# A helical minibinder against a Panacea domain protein

The target was a bacterial antitoxin SocA-like Panacea domain-containing protein, possibly just one domain of it, and the binder was a 75-residue minibinder.

Target sequence: MDILKLAYHIINEKNLPYLNHLKLQKLLYYIQSWHLVFRGQPLFEDYFEAWVHGPVARKVYAYIKTYVSANRWSKLKPDPEMGDNVQDTLDPEQMEIIEDVLQEYGDKTSYHLECLTHREKPWLEARGRLSETESCTNCIDNKTMLKYYTSLLDA

Starting design: SKKLSEKEVLKEVRKYVKQYKKVFKKSGGKHPLQILIDFIKPVRKLLKDNGKSPAFQKKALNLLYDSHRKLRASQ

The predicted pose of the binder on its target:
């Protein structure tokens, strides 16, 4: 699945409150995480990096920085040339996972989502001994994401 | 012994599915992953405590997942 195609599907069609770049990145991260749990495979081939403000997919960051907005807190505007025909590439279960994630997390602020990811093992493990304020591009391990979010379903 | 049969375990799981449907409908679709987590945990414990095979556990848990899919489709 092309991560930009899904990113713009969310921007264009889901009408989420206060959708900025930071919030979009967290929603995409949770979609990947729960897709790993329910399907055993990543939805995106892209990895998330453990940035200061939480997980970031670099492909999405690069596109938005180049073509959309200079400010990561600005509300993202629809782009009708992006994000078409997502349903042609996803099966019904994948669409359900995406909707469940958006219903669970989509009403939270980008700051609330940042705080959640900062408490969770996948981001923390990728940070290692770095402080919360130190920059890095360390990849968050999909195996750790699978294990951690699966553990929320089981004891 | 003290362990429930597969038939008895499925009967208990169906009770959880009925309660899950009620809670999901009352929520208006909000926090669906938290609600699902809240019902999966006790079902997994029930299955584990009664020593059921991995194949049976998957079958029983699919009753909850299938119910979730049906509730989603009706929205």

All structures and binding effects described here were computed, and however plausible, they are predictions rather than measurements.

The starting design lay on a mostly helical surface. From the binder's second helix, Leu33, Leu36, Ile37 and Ile40 covered a hydrophobic patch around target Trp34, Phe38 and Leu153. From its third helix, His68, Arg69 and Arg72 faced an acidic stretch formed by target Glu96, Glu99 and Asp100. Each mutant was made from, and compared with, the best design so far, called the reference.

## The second helix and the loop before it

The first mutant had arginine in place of His31, leucine in place of Ile37 and glutamate in place of Lys41. His31 had grazed the target around Gln103 and Glu104, Ile37 had rested on target Trp34, Leu152 and Leu153, and Lys41 had also met Leu153. The mutant ranked worse and could not be placed confidently on the target. Added negative charge near an acidic surface may have contributed, though the replacements were not separated.

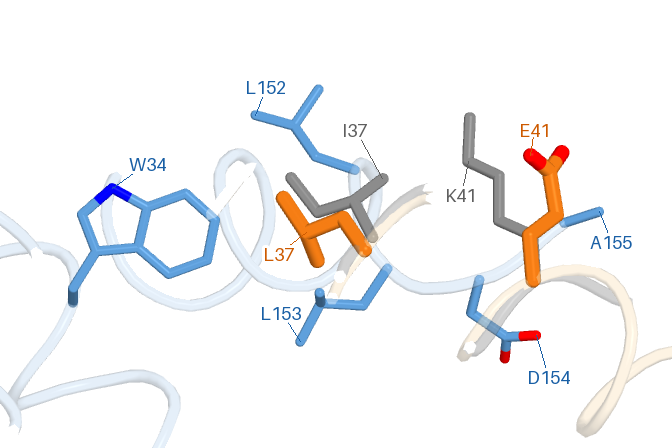
Leucine in place of Ile37 and glutamate in place of Lys41, laid onto the earlier pose near target Trp34 and Leu152 to Ala155, with old side chains gray, new ones orange and target residues blue. Only one of the repeated predictions is pictured each time, with dashes for its possible hydrogen bonds; the text follows the consensus of the predictions, so the two can differ.

Next came threonine in place of Pro32, which had sat at the start of the second helix against target Asp100, Gln103 and Glu104. The calculation favored this mutant, and it became the reference. Thr32 hydrogen-bonded to target Gln103 through both backbone and side chain. Binder Ile40 gained contact with target Phe38, while binder Leu33 lost its backbone hydrogen bond to target Glu104. Threonine offers a backbone NH and a hydroxyl, both absent from proline, which probably suited this polar edge.

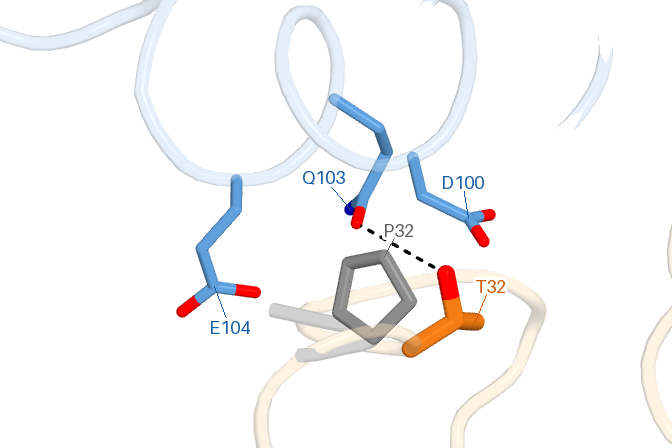
Threonine in place of Pro32, beside target Asp100, Gln103 and Glu104.

Isoleucine in place of Leu33 was combined with phenylalanine in place of Gln34 and proline in place of Ala73. Leu33 had nestled among target Trp34, Phe38, Asp100, Val101 and Glu104, whereas binder Gln34 only brushed Glu104 and Ala73 had no lasting contact. The combination came out behind in the prediction, with no reliable binding position. A β-branched side chain might have fitted poorly at 33, or proline might have disturbed the third helix.

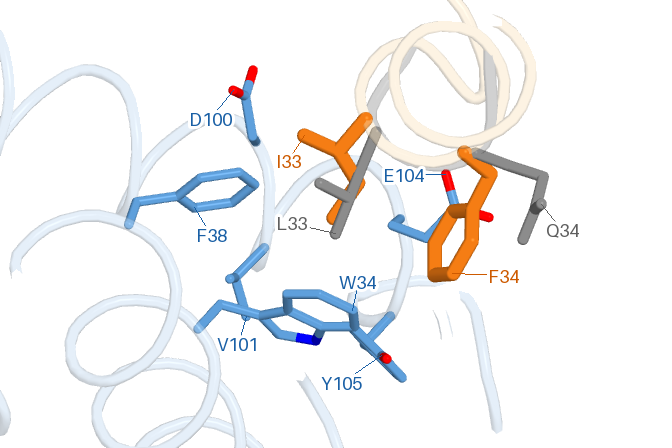
Isoleucine in place of Leu33 and phenylalanine in place of Gln34, laid onto the earlier pose near target Trp34, Phe38, Asp100 and Glu104.

## Around target Asp100 and Leu153

Another mutant carried asparagine in place of His31, asparagine in place of Asp66 and lysine in place of His68. His31 had skimmed target Gln103 and Glu104, Asp66 had made no steady contact, and His68 had hydrogen-bonded to target Asp100. This set ranked better, and all three replacements were carried forward. Lys68 formed a salt bridge with Asp100 and Asn31 a backbone hydrogen bond to Gln103, although binder Arg69 stopped resting on target Glu96. The new charge pair and the loss of an acidic side chain could both have helped.

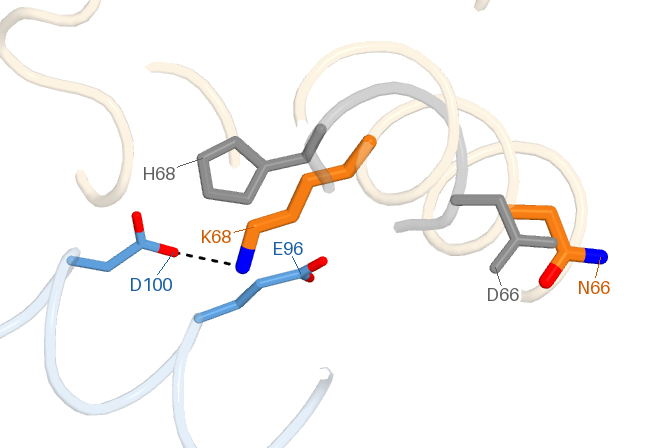
Lysine in place of His68 and asparagine in place of Asp66, with target Glu96 and Asp100.

Arginine was then tried in place of Ile40, which had lain against target Phe38 and Leu153. It was strongly disfavored by the calculation, which found no convincing arrangement of the complex. A long, charged side chain was probably a poor cover for these nonpolar residues.

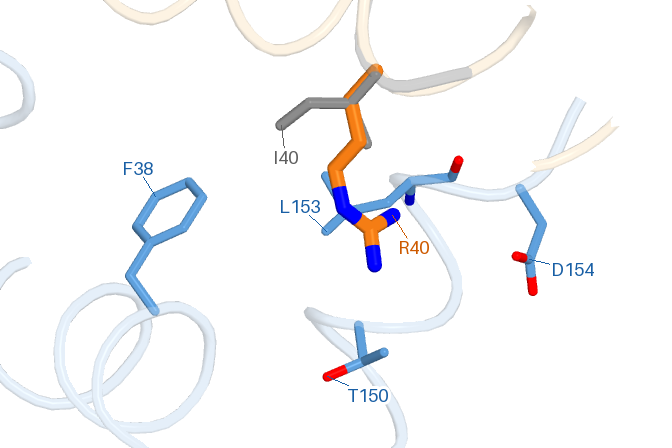
Arginine in place of Ile40, laid onto the earlier pose near target Phe38, Thr150, Leu153 and Asp154.

Histidine in place of Lys68 restored the starting residue at the salt bridge to target Asp100. The mutant ranked far worse, and its placement was uncertain. Mostly neutral histidine had been workable in the starting design, but this reference appeared to depend on lysine's charge and reach.

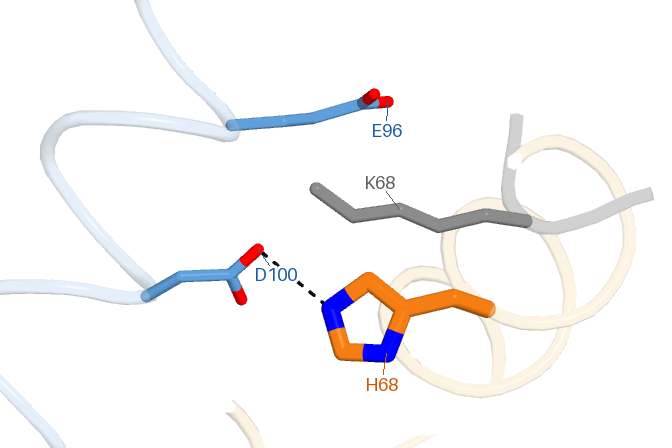
Histidine in place of Lys68, with target Glu96 and Asp100.

Glutamate in place of Lys41 was next tested alone. The lysine had lain along target Leu153, Asp154 and Ala155, at the end of the chain. The replacement was predicted to be very harmful, and no dependable pose emerged. Repulsion from Asp154 was a likely cause, and may also have affected the first mutant.

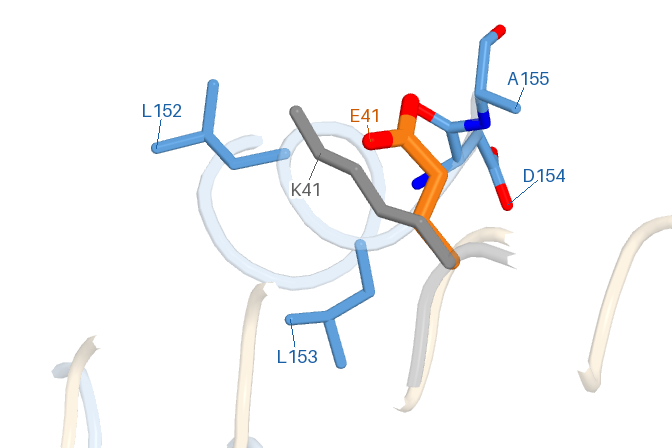
Glutamate in place of Lys41, laid onto the earlier pose beside target Leu152 to Ala155.

The following mutant had alanine in place of Leu33, arginine in place of Ile37 and isoleucine in place of Arg72. Leu33 and Ile37 had between them covered target Trp34, Phe38 and Leu153, while Arg72 had touched target Glu96 and paired with Asp100. It came out far behind, without a trustworthy pose. Lost hydrophobic bulk, charge on a nonpolar patch and the removal of a salt bridge were all possible causes.

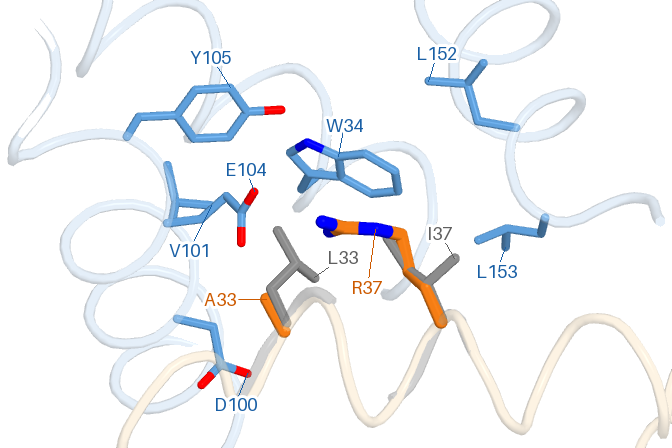
Alanine in place of Leu33 and arginine in place of Ile37, laid onto the earlier pose near target Trp34, Asp100, Glu104 and Leu153.

## The third helix and the acidic stretch

Arginine in place of Lys68 kept a positive charge where lysine had paired with target Asp100. The calculation disfavored it. Arg68 retained that salt bridge and also lay against target Glu96 and paired with it, so the contacts did not explain the result.

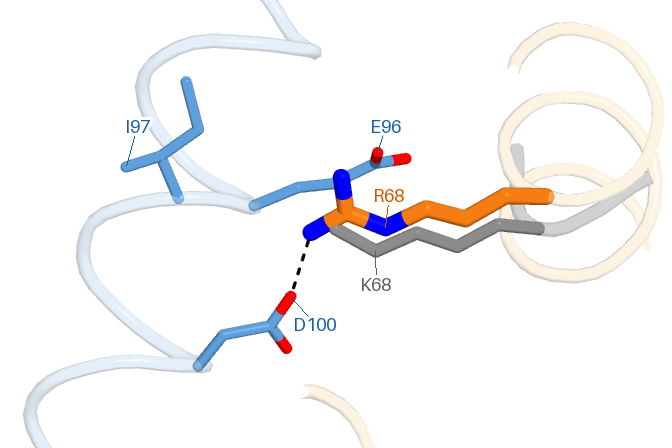
Arginine in place of Lys68, with target Glu96, Ile97 and Asp100.

One position along, lysine went in place of Arg69, which in this reference formed a salt bridge with target Glu93. This mutant ranked worse. Lys69 scarcely reached Glu93, suggesting that arginine's longer side chain and broader charged group spanned the gap more easily.

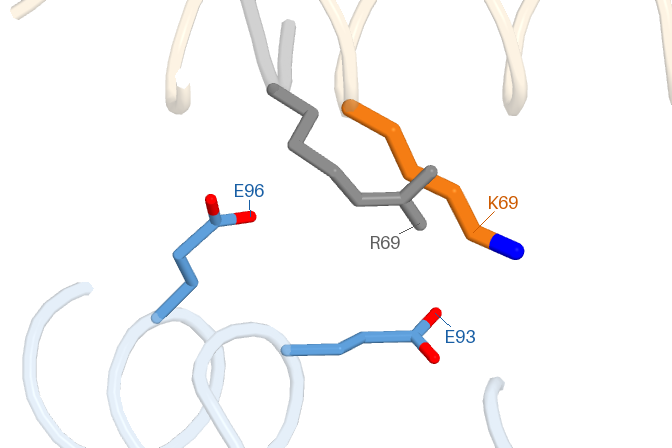
Lysine in place of Arg69, with target Glu93 and Glu96.

## The patch around target Phe38

Valine was put in place of Leu36, which had leaned on target Phe38. The mutant came out far behind in the prediction. Val36 had no steady target contact, and although binder Lys68 now touched target Glu96, the links from binder Asn31 to target Gln103 and from binder Arg69 to target Glu93 were gone. Valine was probably too short to reach the ring, and it is also less suited to a helix.

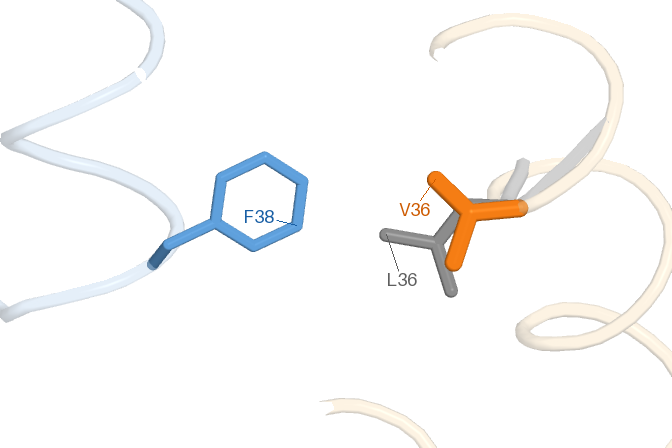
Valine in place of Leu36, beside target Phe38.

Tryptophan in place of Ile37 enlarged a side chain that had rested on target Trp34 and Leu153. It was predicted to be helpful and entered the reference. Trp37 lay against target Val37, Phe38 and Leu153, and the binder shifted. Binder Thr32 gained contact with target Asp100 and hydrogen bonds to Glu104, while binder Asn31 and Thr32 lost their backbone bonds to target Gln103 and binder Ile40 left Leu153. The broad indole may have covered the patch better, though the shift made the cause hard to assign.

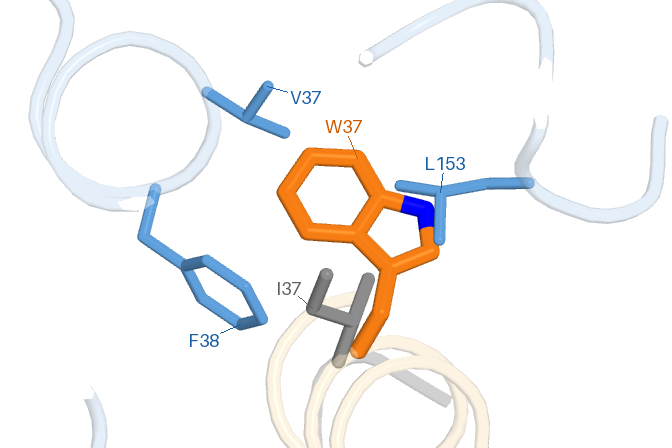
Tryptophan in place of Ile37, with the old binder laid onto the new pose near target Val37, Phe38 and Leu153.

Glutamate in place of Leu36, valine in place of Trp37 and glutamate in place of Arg69 came together. Leu36 and Trp37 had shared target Phe38, Trp37 had also met target Val37 and Leu153, and Arg69 had only grazed target Glu96. The calculation strongly disfavored the mutant and could not settle its position. It plausibly suffered from both thinner hydrophobic cover and added negative charge.

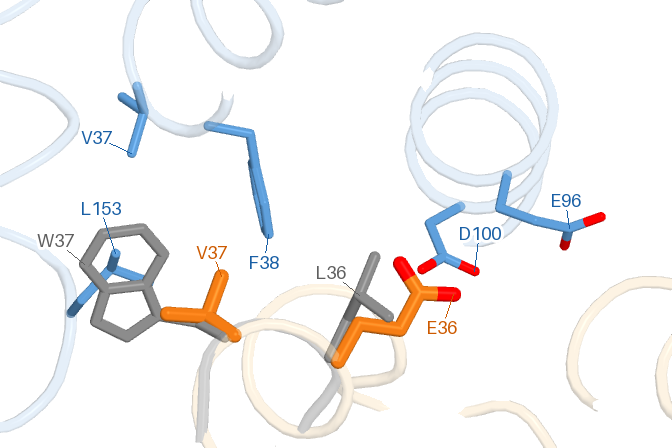
Valine in place of Trp37 and glutamate in place of Leu36, laid onto the earlier pose near target Val37, Phe38, Glu96, Asp100 and Leu153.

## Facing target Glu93, Glu96 and Asp100

Tyrosine was tried in place of Arg72, which had formed salt bridges with target Glu96 and Asp100 and touched Glu99. It ranked far worse and gave no well-defined complex. In this reference's pose, the binder apparently relied on charge pairing that a neutral ring could not supply.

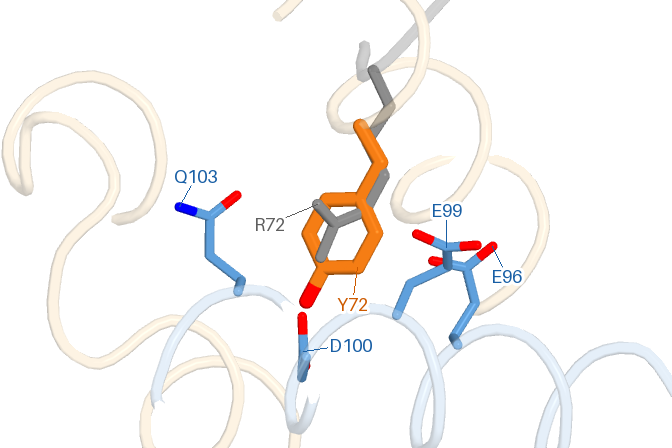
Tyrosine in place of Arg72, laid onto the earlier pose near target Glu96, Glu99, Asp100 and Gln103.

Histidine in place of Lys68 was then tested alongside Trp37. Here the lysine had paired with target Glu96 and Asp100 and hydrogen-bonded to the Glu96 backbone. Once more the replacement was predicted to be very harmful, leaving the pose unresolved. The lysine's charge seemed to matter in both arrangements.

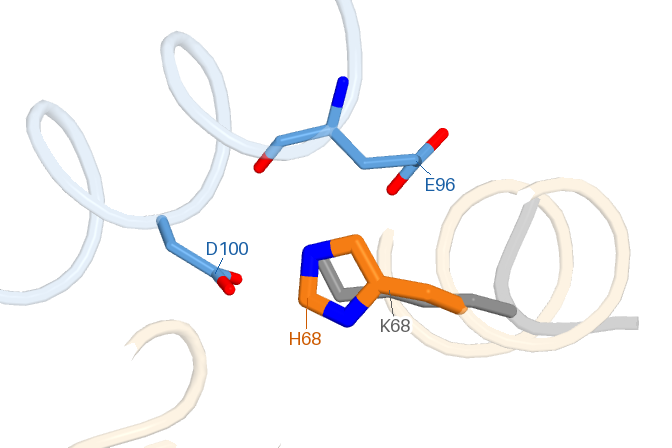
Histidine in place of Lys68, laid onto the earlier pose near target Glu96 and Asp100.

The next mutant had phenylalanine in place of Gln34, asparagine in place of Arg44 and asparagine in place of Lys68. Gln34 had touched target Leu153 and bonded to the Asp154 backbone, Arg44 had bonded to the target's Phe38 backbone and paired with Glu93, and Lys68 had held target Glu96 and Asp100. The mutant fell far behind in the prediction and had no credible placement. Removing two positive charges probably hurt, but no single replacement could be blamed.

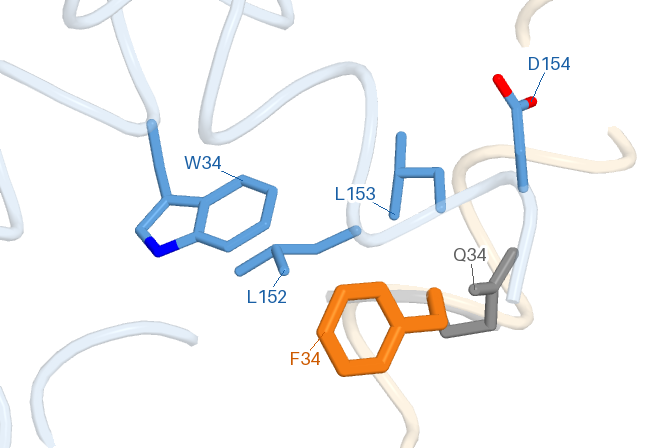
Phenylalanine in place of binder Gln34, with target Trp34, Leu152, Leu153 and Asp154.

Isoleucine in place of Trp37 was joined by lysine in place of Tyr65 and tyrosine in place of Arg72. Trp37 had covered target Val37, Phe38 and Leu153. Tyr65 had lain on target Pro92, Glu93 and Glu96, hydrogen-bonding to Glu93, and Arg72 had paired with target Glu96 and Asp100. This mutant came out ahead and became the reference.

The binder shifted again, returning Ile37 to target Trp34 and Leu153. Lys65 formed a salt bridge with target Glu93, and Tyr72 lay across target Glu96, Glu99 and Asp100, hydrogen-bonding to the last. Binder Ile40 and Lys41 regained target Leu153, with Lys41 also reaching Asp154, while binder Thr32 lost its packing against Asp100 and its bonds to target Glu104. Since Tyr72 alone had ranked far worse, its effect evidently depended on the other replacements. Perhaps Lys65 made up the lost charge, or Ile37 allowed a pose that suited the ring.

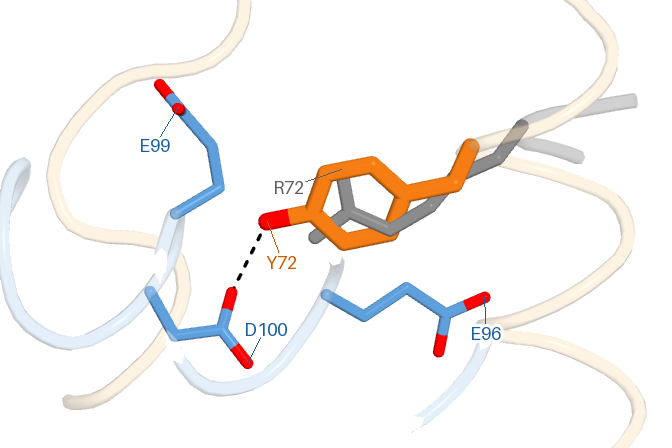
Tyrosine in place of Arg72, with the old binder laid onto the new pose near target Glu96, Glu99 and Asp100.

Leucine was put in place of Lys68, which still paired with target Asp100. The calculation strongly disfavored it and produced no reliable pose. A nonpolar side chain presumably left that carboxylate without a charged partner.

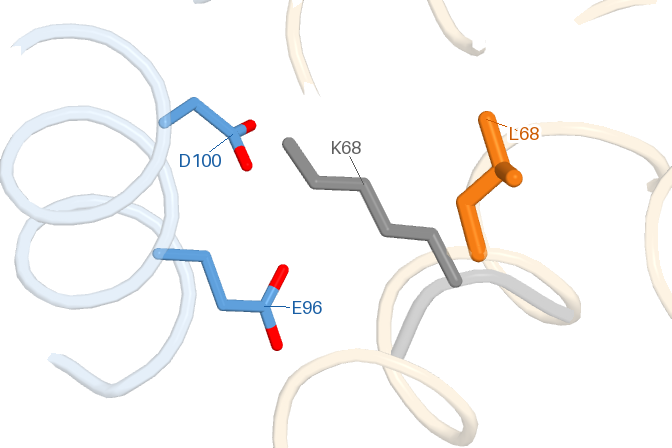
Leucine in place of Lys68, laid onto the earlier pose near target Glu96 and Asp100.

## The whole interface

The best design was the mutant that brought together Ile37, Lys65 and Tyr72. It differed from the start by Asn31, Thr32, Lys65, Asn66, Lys68 and Tyr72, ranked far better, and had a confidently predicted interface.

Final design: SKKLSEKEVLKEVRKYVKQYKKVFKKSGGKNTLQILIDFIKPVRKLLKDNGKSPAFQKKALNLLKNSKRKLYASQ

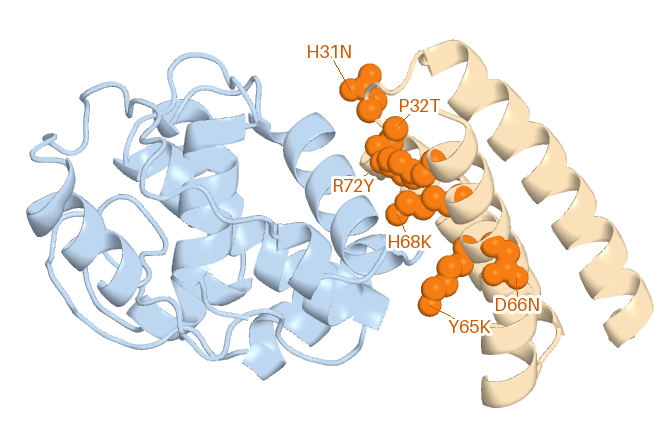
The whole final complex, with the target pale blue, the binder pale orange and side chains that differ from the start as orange spheres.

On the binder's second helix, the predictions favored a hydrophobic face of Leu33, Leu36, Ile37 and Ile40 over target Trp34, Phe38 and Leu153. Position 36 appeared to need leucine's reach, whereas 37 accepted isoleucine or tryptophan in different poses. At one end of this face, threonine was preferred to proline at 32, and it finished hydrogen-bonded to target Asp100. At the other, binder Lys41, Arg44 and Lys48 placed positive charge around target Asp154.

On the third helix, the predictions favored lysine at 68, opposite target Asp100, over histidine, leucine and even arginine, but arginine over lysine at 69. Binder Lys65, paired with target Glu93, and Tyr72, lying on the acidic stretch, were favored only as a set with Ile37. The changes to avoid, by these predictions, were charge within the hydrophobic face, a shorter side chain at 36, acidic residues facing the target's carboxylates and the loss of lysine at 68.